Reading an antibody interface on a cysteine desulfurase

An arginine projects from a helix of the target, a cysteine desulfurase from Fructilactobacillus florum, with hydrophobic and polar side chains around it. The binder facing it is an antibody Fv. The structures and binding changes described here are all computed, not measured.

Target: MQFKTEVRLPNSPMSYRLNPEIKVFTLLDLNFTKSKRGNYELQQSLGTAPGSAKEIKLKLTISNDLTTFKMAVVDSTGLQTINIFKQPADQAVQERFNFTIRQLVLRKVLTVTKLPD

Starting design: VH: DVQLQESGPSLVKPSQTLSLTCSVTGDITSIGEQSWIRKFPGNRLEYMGFVLGKPIKGYNPSLKSRISITRDTSKNQYYLDLNSVTTEDTATYYCANEYSAYWGQGTLVTVSA VL: DIVLTQSPATLSVTPGNSVSLSCRASQSAYVYFHWYQQKSHESPRLLIKYTSSKISGIPSRFSGSGSGTDFTLSINSVETEDFGMYFCQQEDFIDLTFGGGTKLEIK

Co-folded model of the target and the binder:
Amino acid sequence: MQFKTEVRLPNSPMSYRLNPEIKVFTLLDLNFTKSKRGNYELQQSLGTAPGSAKEIKLKLTISNDLTTFKMAVVDSTGLQTINIFKQPADQAVQERFNFTIRQLVLRKVLTVTKLPD
Amino acid sequence: DVQLQESGPSLVKPSQTLSLTCSVTGDITSIGEQSWIRKFPGNRLEYMGFVLGKPIKGYNPSLKSRISITRDTSKNQYYLDLNSVTTEDTATYYCANEYSAYWGQGTLVTVSA
Amino acid sequence: DIVLTQSPATLSVTPGNSVSLSCRASQSAYVYFHWYQQKSHESPRLLIKYTSSKISGIPSRFSGSGSGTDFTLSINSVETEDFGMYFCQQEDFIDLTFGGGTKLEIK
């Protein structure tokens, strides 16, 4: 995945951008970790016990200058993208994704816009 | 400066659907999230759920089968529907937005035969 | 489910004295704590978010602290306008729950 200013998830009706008011203090408070390259990384479990083979995670990486990011829903390995909006996935996974997005929006990490139908 | 006002019936019969409206006025350019919270007799608060954009929603698992939160952006209105109510749903219902820092004044709903 | 236990249920205090209100979570997790005040016939008011970050306009006598499972709202030199209900709330990426409240009343 590449760093982008706008991220769209497979079959999601929404487009995501970094909030221009984003702050490092907020990222650390939300348990982002800083990589050796200076990027801010979050992996948030969306429904299964951490470490299980069936774990589904939100993976979010924000560039050190806070201008670009990567975001995907991934499997337990962190390497394979999962489409939670098309597959009849566990409804709890979709709700946990939505609660996570709510927090990121309310803490001014992300903004979200509706894609055209 | 955002102002919120709940409206709807004050009395609902058991097994019916409780329907409430939250009307939002003021500086609405910052509105992106709307939540519903209720306060039971005895001062217990319960987070019910939220809507953020479309279709981003989340509901309290205890209410998941009975609750729907929707919005009409053309009217700056947000709606709560709670199906199959019982007397245990008697509470003061609040709408809140933007970090739960702004709450409406609340509306008491009594579920009684 | 995370259960928040607030203690004491009622706290009587003479104005000018300092108090601490306790909120304990049933388990330690990535839990963010907020504190609300609700006076009689008013809507809840957010006082402190994320354990210790005071909301703009909240008097300096309010402060929040805590970690793990134990969180505290402190009010130094209680004023008569401070009497009412105080609720803690946990917020994480998954759910939101409230404590049962502490009533702060005049002694």

Binder residues carry H: for the heavy chain or L: for the light chain, and target residues have no prefix. Numbering is sequential along each chain rather than following an antibody scheme. The arginine is Arg102. Each variant is made from the baseline, the best design so far, and compared with it.

1. Does L:p.Val31Asn outperform the baseline? Result: Yes, it is predicted to bind better, and it becomes the baseline. In CDR-L1, L:Val31 makes no steady contact, while the asparagine just reaches Asp29. A polar amide plausibly suits this acidic neighbor. The contacts explain little, however, since L:Tyr50 loses its hydrogen bond to Arg107 and L:Phe93 loses contacts with Leu30 and Thr100.

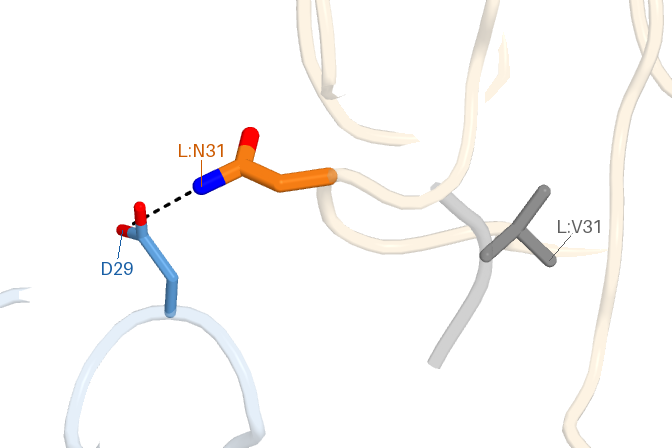
L:p.Val31Asn near Asp29, with the old binder laid onto the new pose, the old side chain gray, the new one orange and target residues blue. Here and below, any dashes link polar atoms that lie close in one sampled model; a bond that most other predictions lack is treated as absent in the text.

2. Is H:p.Tyr59Phe affinity-enhancing, affinity-reducing or neutral? Result: Affinity-reducing in the prediction, so it is set aside. H:Tyr59 in CDR-H2 hydrogen-bonds to Glu95 through its backbone, which removing the ring hydroxyl should leave available. The variant has no reliable modelled pose, so the cause stays unclear.

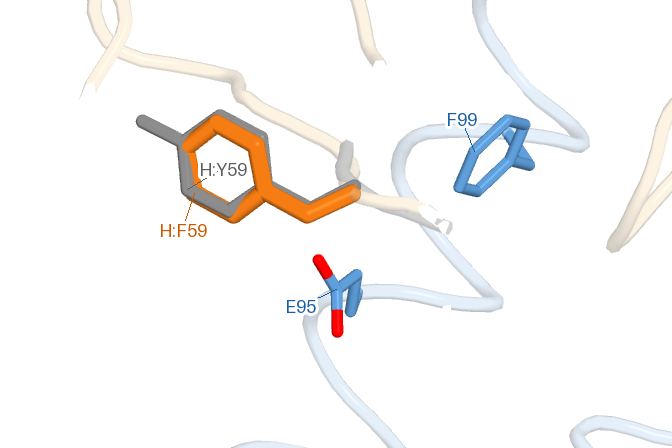
H:p.Tyr59Phe with Glu95 and Phe99, laid onto the earlier design's pose.

3. Should we worry that H:p.Gly58Arg might wreck binding? Result: Yes, binding is predicted to worsen greatly, and the baseline stays. H:Gly58 in CDR-H2 lightly touches Glu95 and Phe99. Arginine might seem a natural partner for the glutamate, yet no dependable pose emerges. A likely inference is that the loop lies too close to the helix to fit a long side chain.

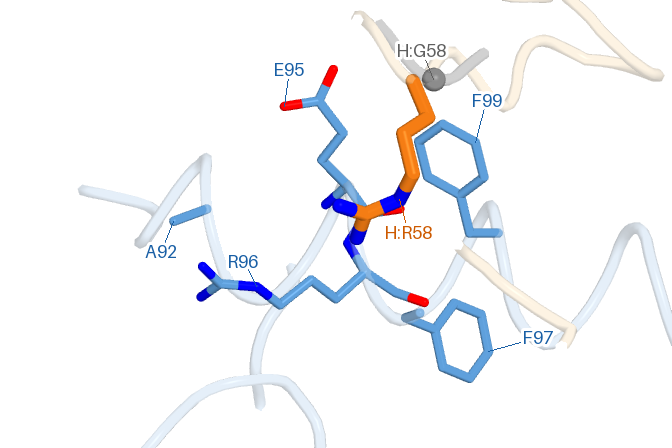
H:p.Gly58Arg with Glu95, Arg96 and Phe99, laid onto the earlier design's pose.

4. How does H:p.Tyr59Phe + H:p.Glu98Leu + L:p.Ile94Phe + L:p.Asp95His bind compared with the baseline? Result: More tightly, by prediction, and all four mutations carry forward. H:Phe59 keeps the backbone bond to Glu95. H:Leu98 in CDR-H3 grazes Arg102 and L:His95 in CDR-L3 grazes Phe99, where neither acidic predecessor has a steady contact. L:Phe94 rests against Arg96 as isoleucine does, now offering an aromatic face to the cation. Elsewhere, H:Lys64 gains a salt bridge to Glu95 and L:Asn31 settles against Asp29. No single mutation can take the credit, but the phenylalanine that fares worse alone is evidently acceptable in this company.

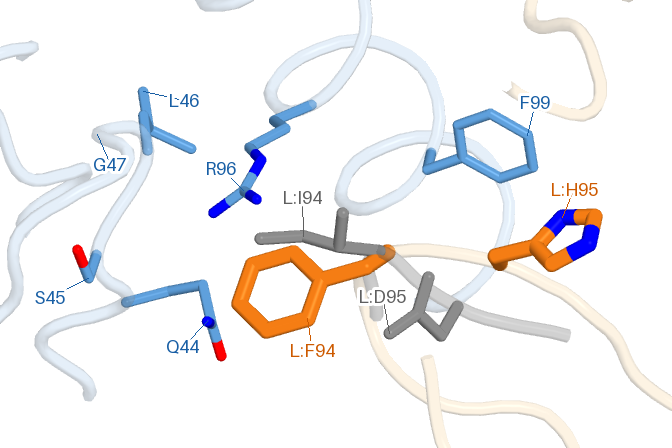
L:p.Ile94Phe + L:p.Asp95His with Gln44, Ser45, Arg96 and Phe99.

5. Is it fair to say that L:p.Asp92Asn outperforms the baseline? Result: Yes, it does so in the prediction and becomes the new baseline. Neither residue at this CDR-L3 position touches the target steadily, so contacts do not explain the gain. Removing a negative charge while keeping nearly the same shape may affect the loop's conformation or its electrostatics.

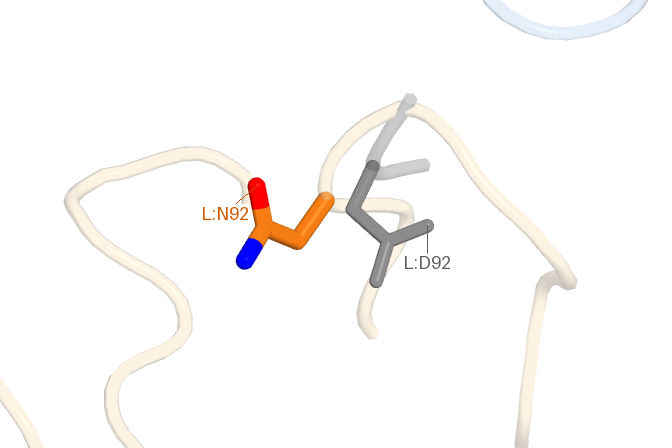
L:p.Asp92Asn, with no target residue close enough to draw.

6. Would you class L:p.Phe93Tyr as affinity-enhancing, affinity-reducing or neutral? Result: Predicted to be about neutral, so the baseline stays. L:Phe93 in CDR-L3 nestles among Leu30, Gln44, Thr100 and Gln103. Tyrosine retains only Gln44, and neighboring L:Phe94 loses touch with Ser45. Since so much packing goes with little effect, this ring may matter less than it appears to.

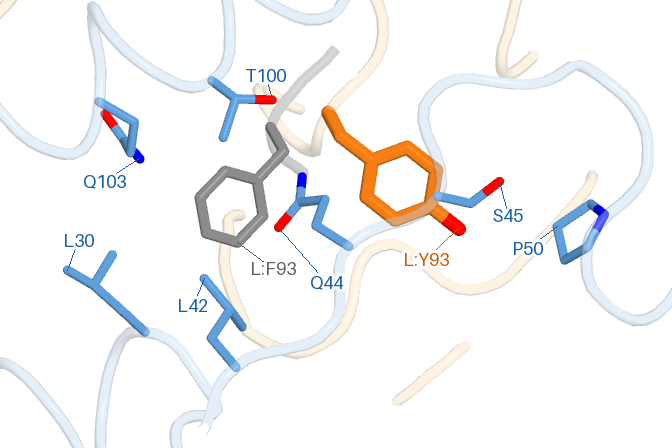
L:p.Phe93Tyr with Leu30, Gln44, Thr100 and Gln103.

7. Is there reason to fear for binding with H:p.Phe50Tyr? Result: Yes, binding is predicted to worsen, and the mutation is dropped. Either ring at this CDR-H2 position lies against Phe99 and Arg102. With tyrosine, however, H:Tyr47 leaves Phe99, H:Lys57 loses its backbone bond to Asn98 and L:Phe93 leaves Gln44. New contacts from H:Glu33 to Arg102 and H:Lys64 to Gln91 apparently do not compensate. The hydroxyl may disturb a closely fitted patch.

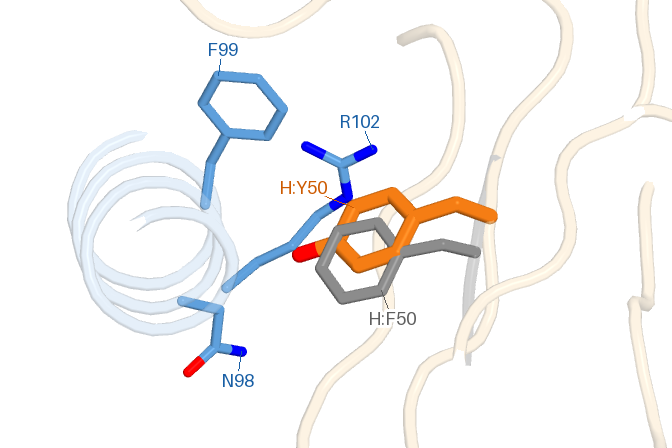
H:p.Phe50Tyr with Asn98, Phe99 and Arg102.

8. How does H:p.Leu98Asp compare with the baseline at binding the target? Result: It is expected to bind more weakly and is not kept. Leucine brushes Arg102, whereas aspartate finds no steady partner, although L:Phe93 gains contact with Leu104. An acid near an arginine does not guarantee a salt bridge. The starting glutamate also lacks a partner here, suggesting that nonpolar bulk suits this position better than charge.

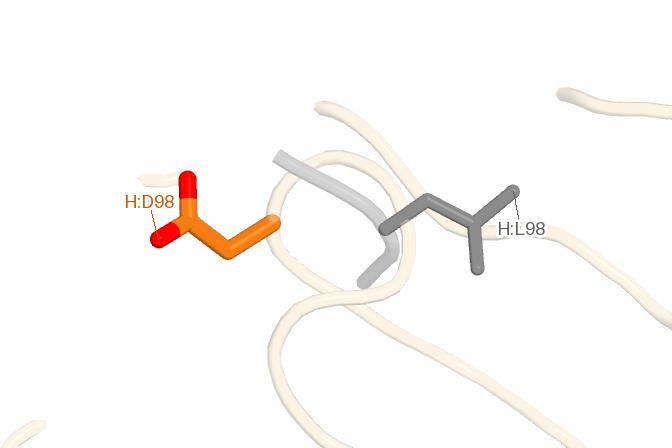
H:p.Leu98Asp, with the old binder laid onto the new pose and no target residue close enough to draw.

9. Does H:p.Gly58Thr + H:p.Leu98Gln + L:p.Tyr30Ser outperform the baseline? Result: No, it is predicted to underperform by a wide margin, and none of it is kept. H:Thr58 hydrogen-bonds to the backbone of Glu95 and presses against Phe99, but H:Phe59 loses its own bond to Glu95, H:Tyr47 leaves Phe99 and H:Ile56 leaves Val112. H:Gln98 lacks leucine's light touch on Arg102, and L:Ser30 in CDR-L1 gives up the tyrosine's packing against Asn31. Crowding at H:58 is plausible, though the three effects cannot be separated.

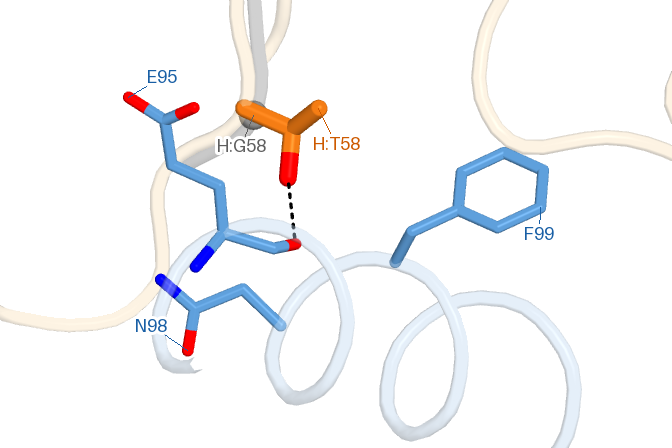
H:p.Gly58Thr with Glu95, Asn98 and Phe99.

10. Is H:p.Glu33Asn affinity-enhancing, affinity-reducing or neutral? Result: Strongly affinity-reducing in the prediction, so the glutamate stays. H:Glu33 in CDR-H1 forms a salt bridge with Arg102 and leans on Leu106. The shorter, uncharged asparagine keeps the Leu106 contact but loses the bridge, and the backbone bond from H:Phe59 to Glu95 also disappears. This points to the charge pair as an anchor of the interface.

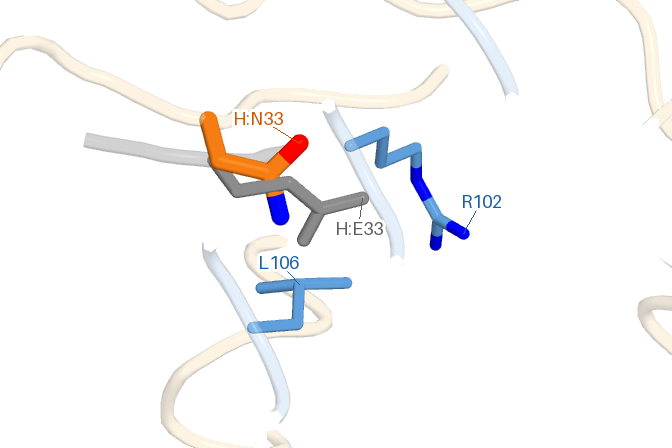
H:p.Glu33Asn with Arg102 and Leu106.

11. Should we be concerned that L:p.Phe93Leu might spoil binding? Result: No, it is predicted to leave binding about the same, and the baseline stands. Leucine keeps the packing with Gln44 and Gln103, gives up that with Leu30 and Thr100, and adds a backbone hydrogen bond to Thr100. An aromatic ring seems unnecessary here.

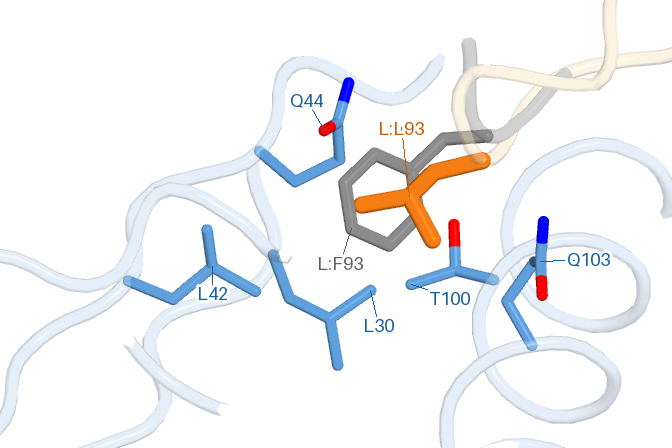
L:p.Phe93Leu with Leu30, Gln44, Thr100 and Gln103.

12. How does H:p.Ile56Glu + H:p.Gly58Ser + H:p.Phe59Ser + L:p.Phe93Leu bind relative to the baseline? Result: Far more weakly, as computed, and it is discarded. No trustworthy pose is available, so only the old contacts guide us. The variant puts a charge where H:Ile56 in CDR-H2 meets Asn98 and Val112, adds a side chain at H:58 beside Glu95 and Phe99, and strips the ring from H:59. Since L:Leu93 is tolerated alone, suspicion falls on the heavy-chain mutations as a group.

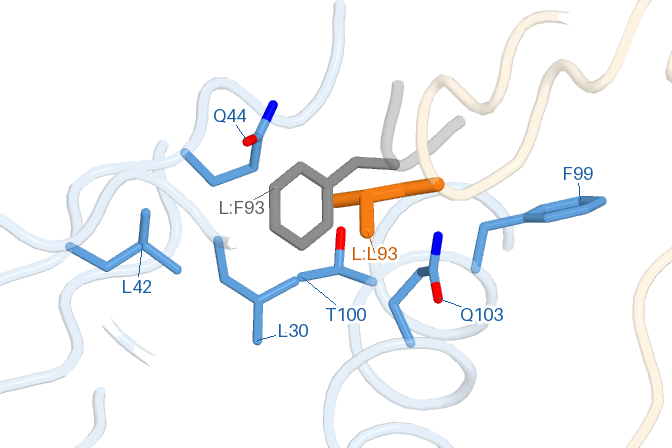
L:p.Phe93Leu with Leu30, Gln44, Thr100 and Gln103, laid onto the earlier design's pose.

13. Can we say that H:p.Ser35Asp + H:p.Ile56Leu + L:p.Glu91Asp outperforms the baseline? Result: Yes, it is predicted to bind better, and all three mutations enter the baseline. H:Asp35 in CDR-H1 only skims Arg102, as serine does, but brings a negative charge near it. H:Leu56 trades Asn98 and Val112 for Ile101 and Arg102. L:Asp91 in CDR-L3 preserves the salt bridge to Arg102 and the hydrogen bond to Gln103, exchanging packing on Gln103 for a backbone bond to it. H:Leu52 gains Leu106 and H:Lys64 gains Gln91, while L:Tyr50 leaves Arg107 and L:Phe94 leaves Ser45. A closer fit around Arg102 may explain the gain, though no mutation is isolated.

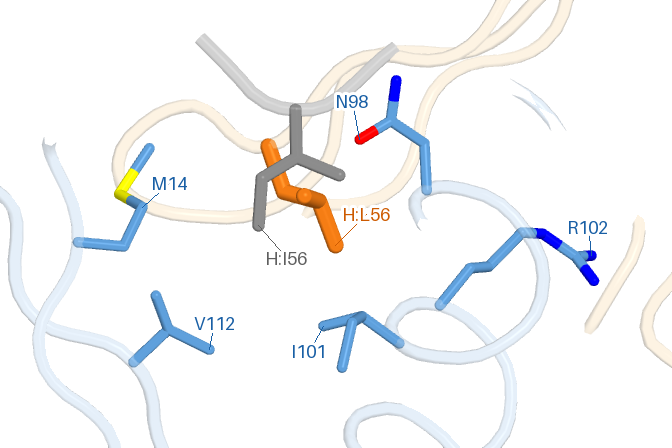
H:p.Ile56Leu with Asn98, Ile101, Arg102 and Val112.

14. On this baseline, is H:p.Phe50Tyr affinity-enhancing, affinity-reducing or neutral? Result: Affinity-reducing again in the prediction, so phenylalanine stays. The ring keeps Phe99 and Arg102, and tyrosine now hydrogen-bonds to the backbone of Asn98. H:Pro55 also gains Met14 and Val112, and L:Phe94 regains Ser45. Yet H:Leu56 leaves Arg102, and once more H:Tyr47 loses Phe99 and H:Lys57 loses its bond to Asn98. The repeated losses suggest that accommodating the hydroxyl displaces useful neighbors.

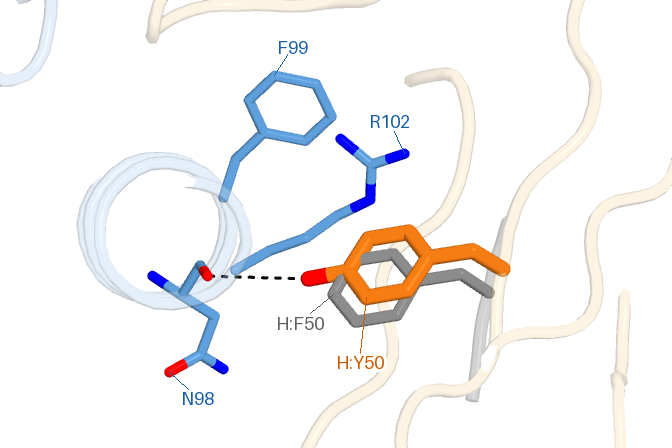
H:p.Phe50Tyr with Asn98, Phe99 and Arg102.

15. Should we worry about binding with H:p.Gly58Met? Result: Yes, it is predicted to become much worse, and glycine is retained. Glycine sits lightly against Glu95, Asn98 and Phe99. Methionine packs against Phe99, but the pose shifts, separating H:Tyr47 from Phe99, H:Leu52 from Leu106 and H:Leu56 from Arg102. Gains such as a salt bridge from H:Asp35 to Arg102 do not rescue it. Since charged and hydrophobic replacements both fare badly, the likely problem is space, or a backbone shape that needs glycine.

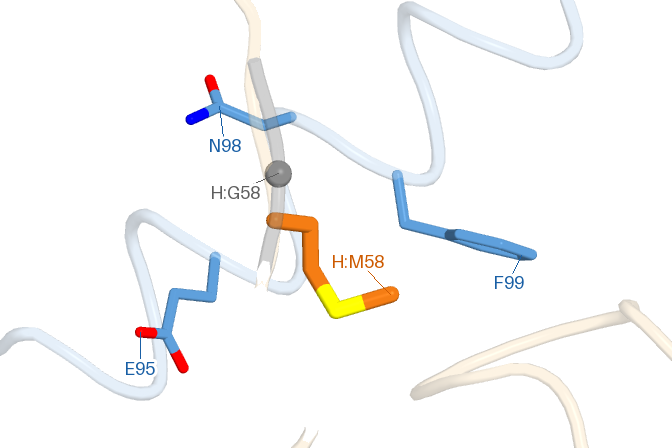
H:p.Gly58Met with Glu95, Asn98 and Phe99.

16. How does H:p.Ile31Tyr + H:p.Pro55Lys + H:p.Tyr99Phe + L:p.Phe93Tyr bind compared with the baseline? Result: More weakly, by prediction, so the baseline holds. H:Tyr31 in CDR-H1 just reaches Val105, where isoleucine has no steady contact. H:Lys55 in CDR-H2 extends proline's faint touch on Met14 to Asn98, Leu115 and Pro116. H:Phe99 in CDR-H3 keeps Leu106 and Arg107. L:Tyr93 abandons the phenylalanine's contacts and merely grazes Arg96 and Phe99. The pose shifts, and although H:Asp35 bridges to Arg102, H:Tyr47 loses Phe99, H:Leu52 loses Leu106 and H:Phe59 loses its packing on Glu95. Glancing contacts seem a poor exchange for settled packing, but no one mutation can be blamed.

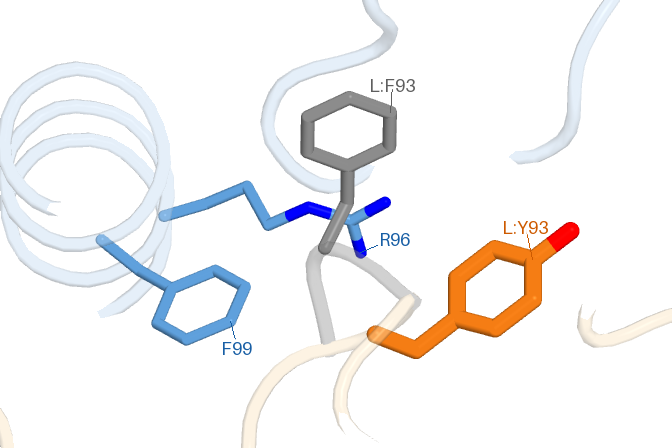
L:p.Phe93Tyr with Arg96 and Phe99, the old binder laid onto the new pose.

17. Does L:p.Phe93Ser outperform the baseline? Result: No, predicted performance is on par, and the mutation is not adopted. Serine loses Leu30 and Gln103 but stays against Gln44 and Thr100, hydrogen-bonding to Gln44 and to the backbone of Ser45. Packing by H:Leu56 on Arg102, H:Phe59 on Glu95 and H:Lys64 on Gln91 falls away. This partly polar patch appears to accept hydrogen bonds in place of bulk.

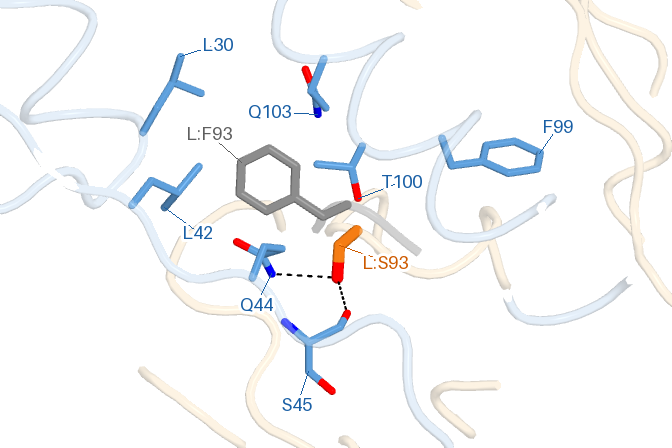
L:p.Phe93Ser with Gln44, Ser45, Thr100 and Gln103.

18. Is H:p.Leu56Val + H:p.Gly58Arg + L:p.Asn31Ser + L:p.Phe93Ile affinity-enhancing, affinity-reducing or neutral? Result: Sharply affinity-reducing, as computed, and it is set aside. Without a credible pose, its new contacts are unknown. It alters the H:Leu56 packing against Ile101 and Arg102, the hydrogen bond L:Asn31 now makes to Asp29, and the L:Phe93 contacts around Gln44. H:Arg58 is the leading suspect because it causes a large predicted loss alone, though the others may contribute.

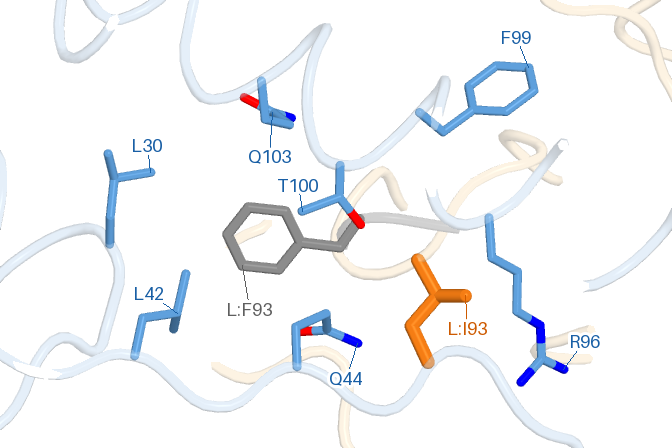
L:p.Phe93Ile with Leu30, Gln44, Thr100 and Gln103, laid onto the earlier design's pose.

The best design overall is variant 13, which combines H:p.Ser35Asp + H:p.Ile56Leu + H:p.Tyr59Phe + H:p.Glu98Leu + L:p.Val31Asn + L:p.Glu91Asp + L:p.Asp92Asn + L:p.Ile94Phe + L:p.Asp95His. It is predicted to bind far better than the starting design, with moderate confidence in the modelled interface.

Final design: VH: DVQLQESGPSLVKPSQTLSLTCSVTGDITSIGEQDWIRKFPGNRLEYMGFVLGKPLKGFNPSLKSRISITRDTSKNQYYLDLNSVTTEDTATYYCANLYSAYWGQGTLVTVSA VL: DIVLTQSPATLSVTPGNSVSLSCRASQSAYNYFHWYQQKSHESPRLLIKYTSSKISGIPSRFSGSGSGTDFTLSINSVETEDFGMYFCQQDNFFHLTFGGGTKLEIK

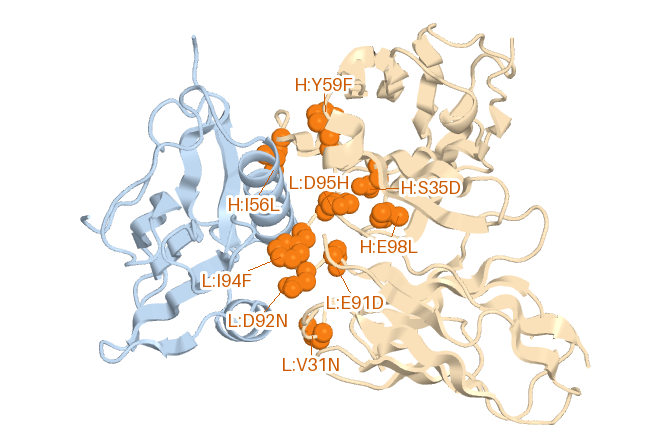
The whole final complex, with the target pale blue, the binder pale orange and side chains that differ from the start as orange spheres.

What does this target want from a binder? The predictions favor a grip on the helix running through Glu95 to Arg107, centered on Arg102. That arginine is best met by acids, with the clearest evidence for H:Glu33 and a second salt bridge from L:Asp91. Around it, the favored design places aromatic and aliphatic side chains: H:Tyr47, H:Phe50 and L:Leu96 against Phe99, H:Leu52 and H:Leu56 against Ile101, Val105 and Leu106, and H:Tyr99 against Leu106 and Arg107. Backbone bonds from H:Lys57 and H:Phe59 hold Asn98 and Glu95, and H:Lys64 pairs with Glu95.

The predictions also favor glycine at H:58, leucine over aspartate at H:98, and asparagine at L:31 and L:92. L:93 is permissive, accepting tyrosine, leucine or serine with little change. They disfavor losing the acid at H:33, adding a hydroxyl to H:Phe50 and placing any of the tested side chains at H:58, even when the replacement makes a new contact of its own.